Side-chain swaps in a nanobody against a DUF3795 domain-containing protein

The target was a DUF3795 domain-containing protein from Bacillota, possibly a single domain of it, with the sequence: MNITRCGYCCDLCKAFEPNIKENDQRKELSKAWKDYYDLDILEEDIHCDGCRCEKENRKLIDTNCSVRKCVIEENLNHCGECNKYPCSTFNQRQGLSANEAKEKLGENYDASKYNEYLLAYDNKSRIDEYKKINFNK

The starting nanobody, numbered sequentially along its chain like the target, was: QWQLVESGGGLVQAGGSLRLSCTASGFTVTRYSNGWYRQTAGNEREWVAFIGVGGRTDYADSVKGRFTISRDNAKNTVYLQMNSLKPEDTAVYYCAAFRVFVDGITHWGQGTPVTVSS

All structures and binding effects described here were computed, and none was measured.

The first variant carried G54Y in CDR2, where Gly54 only grazed the target's Leu96, Glu100 and Glu103. Predicted affinity went down, and the starting design was kept. The variant could not be placed on the target with confidence. A tyrosine ring may have needed more room than this close approach allowed.

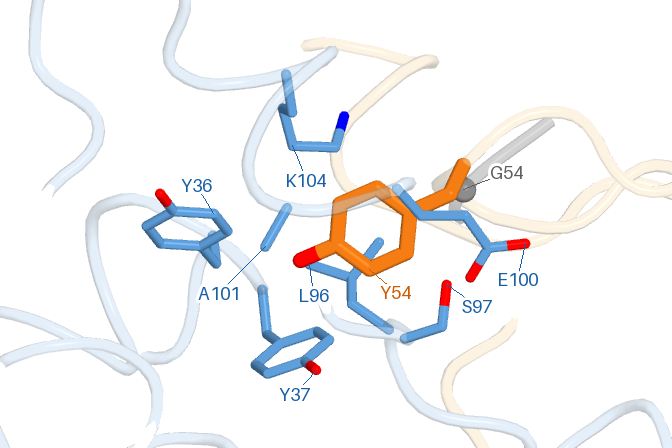
G54Y laid onto the earlier design's pose near target Leu96, Glu100 and Lys104, with the old side chain in gray, the new one in orange and target residues in blue. Each close-up shows one of several predicted models, with close polar atoms joined by dashes; only those that persist from model to model count as bonds in the text.

R56W replaced a CDR2 arginine that hydrogen-bonded to target Asn91 and Gln94 and lay against Gln94 and the like-charged Lys124. Given this swap, the model expected diminished binding, and it was dropped. No reliable complex emerged, possibly because a rigid indole fitted this polar patch less well than a flexible chain.

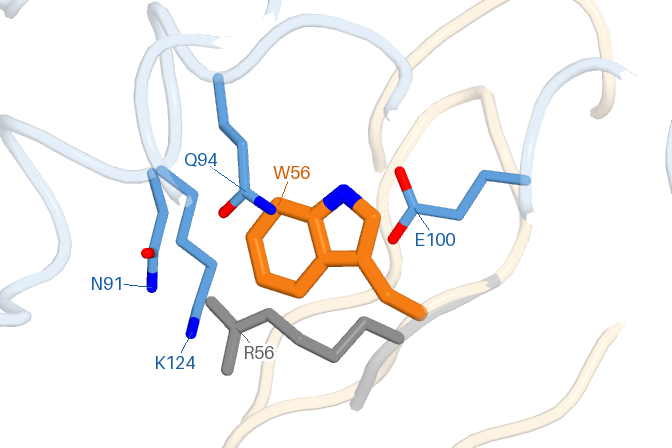
R56W beside target Asn91, Gln94 and Lys124.

F50R changed the CDR2 phenylalanine that rested on target Asn91. The computed verdict was an impaired binder, so Phe50 stayed. The binding geometry was uncertain, but arginine would have put a charge, which is costly to shield from water, in place of a flat nonpolar surface.

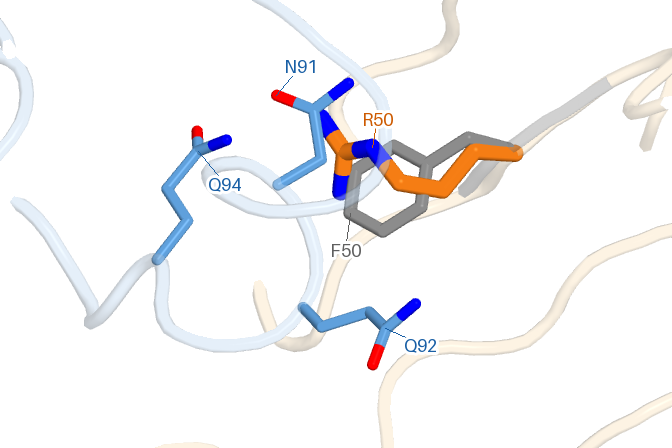
F50R laid onto the earlier design's pose, with target Asn91, Gln92 and Gln94.

R56K returned to the arginine that reached target Asn91, Gln94 and Lys124. Incorporating lysine was predicted to leave affinity about the same, and the swap was not adopted. Lys56 held no steady contact, while the binder's Arg31 gained packing and a backbone hydrogen bond with target Lys104, despite their like charges. Either the bonds made by Arg56 were dispensable or the new contacts offset their loss.

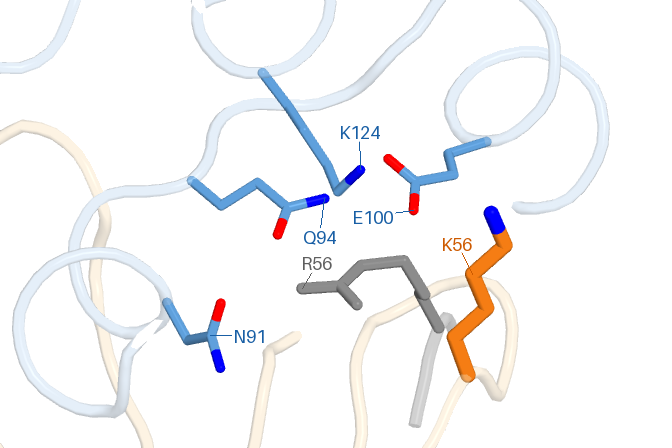
R56K with target Asn91, Gln94 and Lys124.

R56L/R99N altered that same arginine together with Arg99 in CDR3, which leaned on target Leu39. Against the best design so far, its computed binding was judged worse, and neither swap was kept. With no dependable pose, the effects could not be separated. Leucine may have suited the polar patch poorly, or the shorter asparagine may have fallen short of target Leu39.

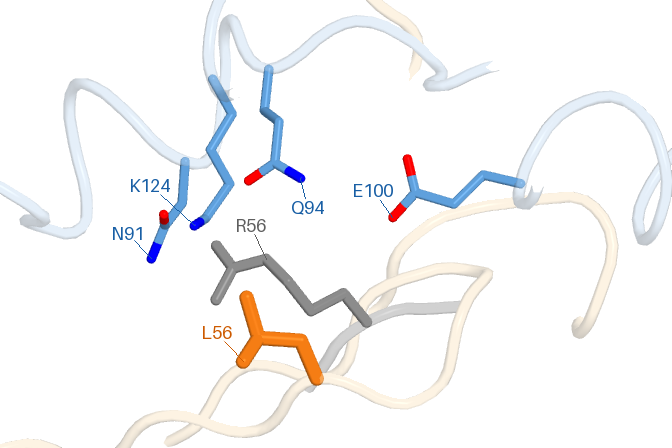
The R56L swap near target Asn91, Gln94 and Lys124.

V53W enlarged a CDR2 valine that sat against target Tyr37 and Leu96. Predicted affinity stayed flat, and valine was retained. Trp53 kept both partners, added target Tyr36 and Lys104, and made a backbone hydrogen bond to Lys104. The binder's Arg31 also formed a salt bridge with target Asp38. The site appeared to have room for a large ring, although the contacts did not explain why it brought no benefit.

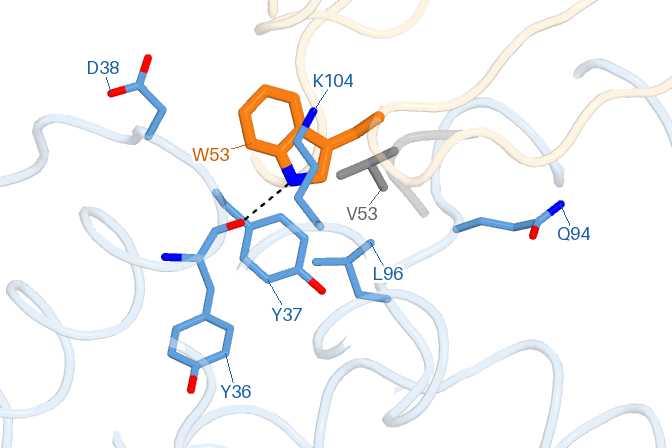
V53W among target Tyr36, Tyr37, Leu96 and Lys104.

F50Y added a hydroxyl to the ring that lay on target Asn91. With this swap, the model expected weaker binding, and the starting design stood. The variant had no well-defined pose. Since both arginine and tyrosine fared poorly, position 50 probably had little tolerance for a longer side chain with a polar tip.

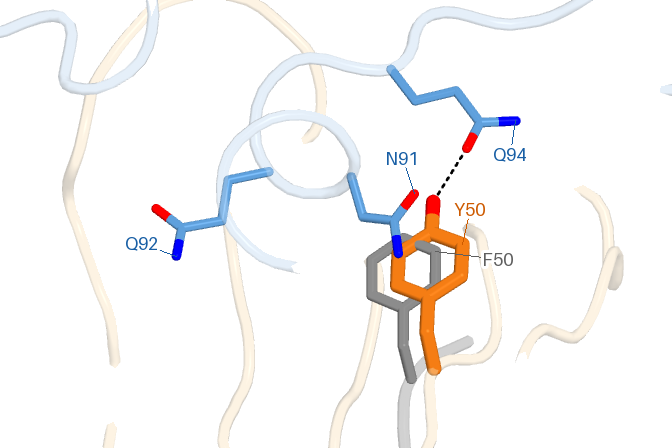
F50Y beside target Asn91, Gln92 and Gln94.

R31S/G54A shortened the CDR1 arginine that lay against target Asp38 and added a methyl group to the glycine near target Leu96, Glu100 and Glu103. The predicted verdict was an equivalent binder, and the pair was not carried forward. Ser31 touched and hydrogen-bonded to target Asp38, while Ala54 met target Glu100. Alanine seemed to fit where tyrosine had not, though opposing effects of the two swaps could have cancelled.

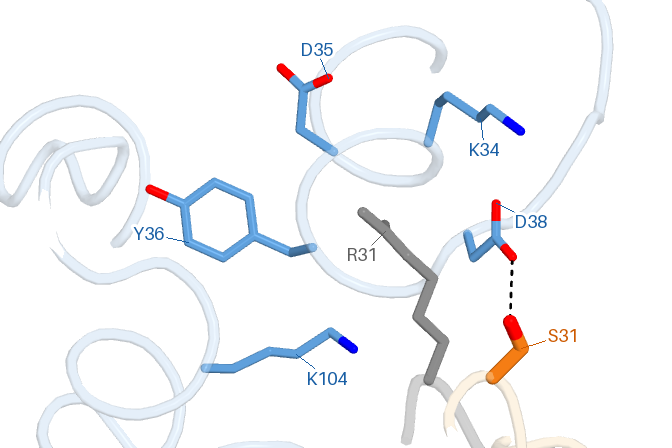
The R31S swap near target Lys34, Asp38 and Lys104.

Y32H/F101Y changed Tyr32 in CDR1, which had no steady partner, and Phe101 in CDR3. The latter nestled among target Tyr8, Trp33, Tyr37, Leu39 and Tyr121 and made a backbone hydrogen bond to Arg93. Incorporating the pair was predicted to reduce affinity, and it was set aside. No trustworthy pose was obtained. Placing a hydroxyl in a largely hydrophobic pocket was a plausible cost, but the histidine could also have contributed.

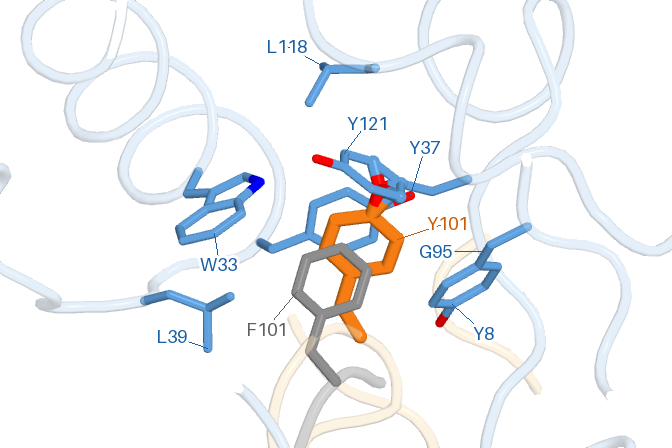
The F101Y swap among target Tyr8, Trp33, Tyr37, Leu39 and Tyr121.

T28P replaced a CDR1 threonine that made no lasting contact with the target. Its modelled binding was judged equivalent to that of the best design so far, which remained in place. Pro28 only brushed target Asp38, and the binder's Val100 lost its packing against target Arg93. Position 28 was probably too peripheral for the added rigidity to matter.

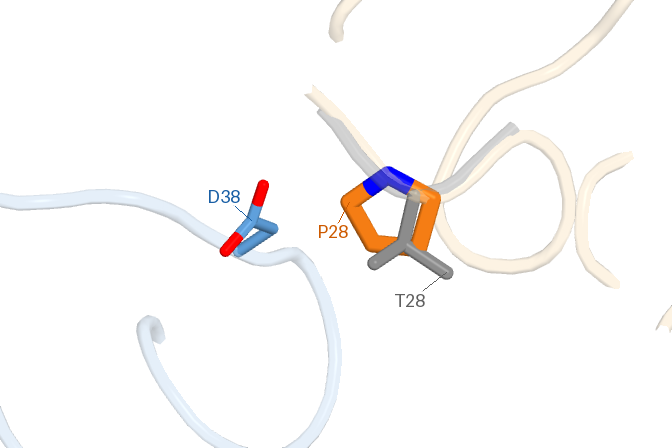
T28P with target Asp38.

S33N lengthened a CDR1 serine that likewise lacked a steady partner. Predicted affinity rose sharply, and this variant became the best design so far. Asn33 hydrogen-bonded to the backbone of target Asn91, Gln92 and Gln94 and packed against Gln92. Elsewhere, the binder's Arg31 gained contact with target Tyr37 and a salt bridge to Asp38, although its Arg71 approached the like-charged target Lys104 and its Val100 stopped packing against target Arg93. An amide can both donate and accept hydrogen bonds, and this one apparently reached main-chain groups too distant for serine.

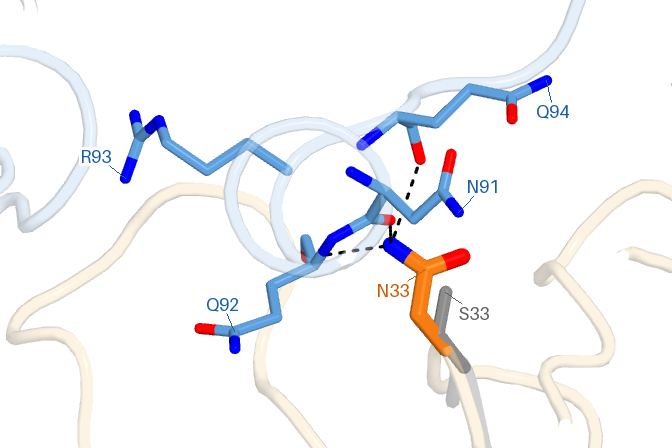
S33N beside target Asn91, Gln92, Arg93 and Gln94.

T28R/Y32I was made with Asn33 in place. In that design Thr28 skimmed target Asp38, while Tyr32 lay against the same aspartate and hydrogen-bonded to it. Given these swaps, the model expected diminished binding, and both were discarded. Arg28 remained marginal and Ile32 had no steady contact. The binder also lost the hydrogen bond from Asp58 to target Asn91 and the contact of Val102 with target Ile61. Removal of the tyrosine was the likelier cause, though it was not tested alone.

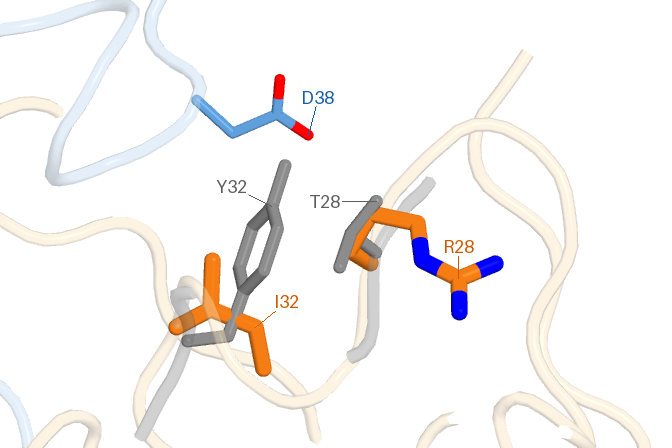
T28R/Y32I with target Asp38.

N33F put an aromatic ring in place of the asparagine bonded to the backbone of target Asn91, Gln92 and Gln94. The computed verdict was a severely impaired binder, and Asn33 was kept. Phe33 lay against target Gln94 and Glu100. The binder's Arg31 shifted from target Tyr37 and Asp38 toward the like-charged Lys104, to which binder Thr30 lost its backbone hydrogen bond. Taken with the serine result, this suggested that position 33 needed both hydrogen-bonding capacity and suitable reach.

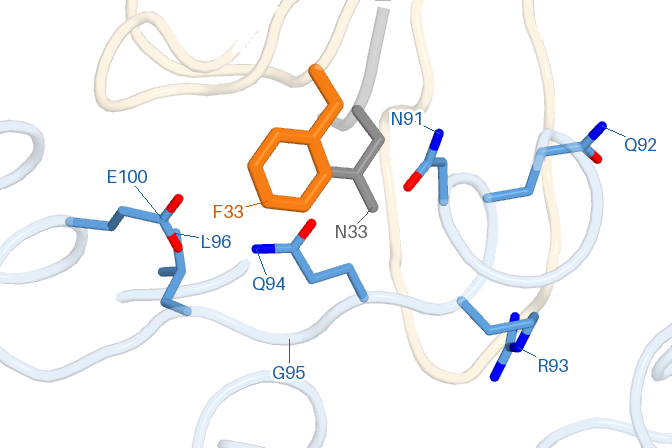
N33F near target Asn91, Gln92, Gln94 and Glu100.

R31S was then tried alone in the Asn33 design. There Arg31 packed against target Tyr37 and Asp38, formed a salt bridge with Asp38 and sat close to Lys34. Incorporating serine was predicted to boost affinity, and the swap was carried forward. Ser31 touched target Tyr37, Asp38 and Lys104 only lightly. Hydrogen bonds from binder Val53 and Asp58 to the target disappeared, but so did the close approach of binder Arg71 to target Lys104. Relief of repulsion near the target's lysines may have outweighed the lost bonds. The earlier neutral result could have reflected either the accompanying G54A or the absence of Asn33.

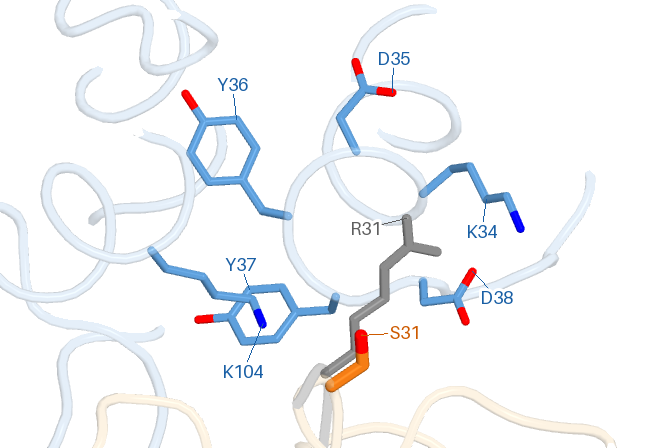
R31S beside target Lys34, Tyr37, Asp38 and Lys104.

V102K introduced a charge at a CDR3 valine that rested on target Leu39 and Ile41. Compared with the best design so far, its predicted binding was judged equivalent, and valine stayed. Lys102 made only glancing contact with target Ile41, Ile61, Asp62 and Arg93. The valine's packing presumably contributed little, and the lysine's charge may have remained in solvent.

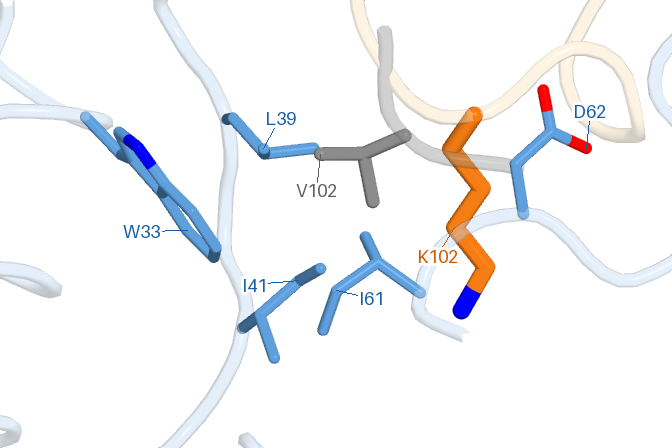
V102K near target Leu39, Ile41, Ile61 and Asp62.

G54S/F98N changed the glycine that skirted target Leu96 and Glu100, along with the CDR3 phenylalanine lying on target Gln92. Predicted affinity fell steeply, and the pair was rejected. Ser54 met target Glu100 and Asn98 hydrogen-bonded to target Gln92, while the binder's Tyr32 and Phe50 also gained contacts. Its Asn33, however, lost its bonds to the backbone of target Asn91 and Gln94 and its packing against Gln92. The ring of Phe98 may have helped to hold Asn33 in position, although an effect of Ser54 could not be excluded.

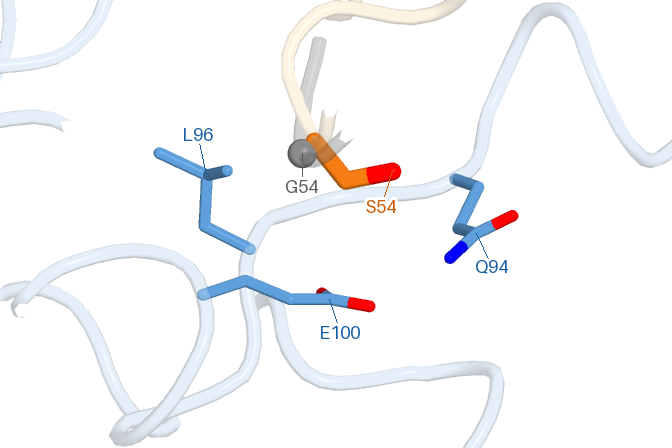
The G54S swap with target Gln94, Leu96 and Glu100.

F101L/D103S altered two CDR3 residues. Phe101 occupied the pocket formed by target Tyr8, Trp33, Tyr37, Leu39 and Tyr121, while Asp103 shared a main-chain hydrogen bond with target Ile61 and lay near the like-charged Asp62. Given these swaps, the model expected improved binding, and both were adopted. Leu101 kept the pocket contacts except Tyr37 and made a backbone hydrogen bond to target Arg93. Ser103 formed a backbone hydrogen bond with target Asp62, hydrogen-bonded to Arg93 and touched Gln92. The binder's Tyr32 and Arg99 gained hydrogen bonds to target Asp38, and its Val102 left target Ile41. Serine plausibly removed a repulsion between acids while leucine kept the pocket filled, but neither swap could be credited alone.

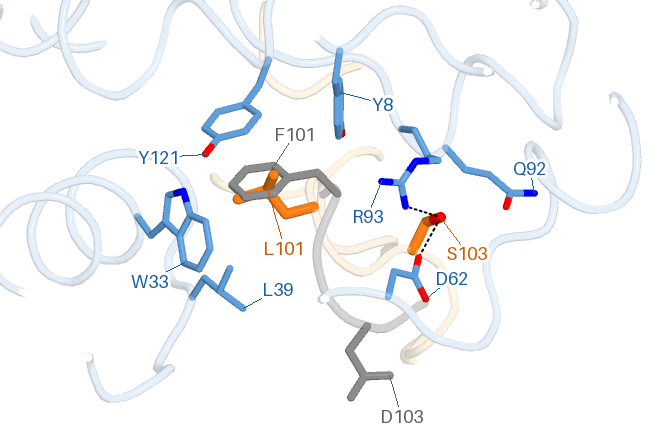
F101L/D103S among target Tyr8, Trp33, Leu39, Asp62, Arg93 and Tyr121.

The best design overall carried R31S/S33N/F101L/D103S. It had a confidently modelled interface and ranked far above the starting design in predicted binding. Its sequence was: QWQLVESGGGLVQAGGSLRLSCTASGFTVTSYNNGWYRQTAGNEREWVAFIGVGGRTDYADSVKGRFTISRDNAKNTVYLQMNSLKPEDTAVYYCAAFRVLVSGITHWGQGTPVTVSS

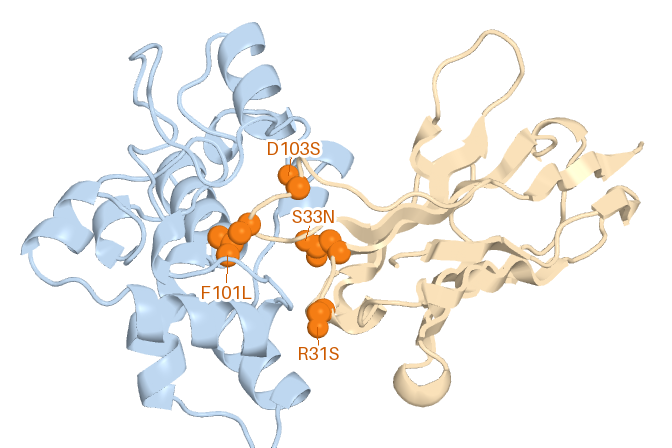
The whole final complex, with the target in pale blue, the binder in pale orange and the side chains that differ from the start as orange spheres.

Taken together, the predictions favored a binder that paired a polar anchor with a hydrophobic one. Asparagine at binder position 33, bonded to the backbone of target Asn91, Gln92 and Gln94, gave the largest single gain. A nonpolar residue at binder position 101, leucine or phenylalanine, filled the pocket lined by target Tyr8, Trp33, Leu39 and Tyr121. Around these, the favored binder kept Phe50 and Phe98 against target Asn91 and Gln92, Tyr32 bonded to target Asp38, a flexible basic residue at 56 and a very small one at 54. It carried small neutral side chains at 31 and 103, where the starting residues had approached like charges on the target. Binder positions 28, 53 and 102 each accepted a quite different residue without predicted benefit. The predictions argued against a bulky ring at 33, 54 or 56 and a polar tip at 50. Less firmly, because those swaps came in pairs, they also argued against a hydroxyl at 101 and the loss of the aromatic residues at 32 and 98.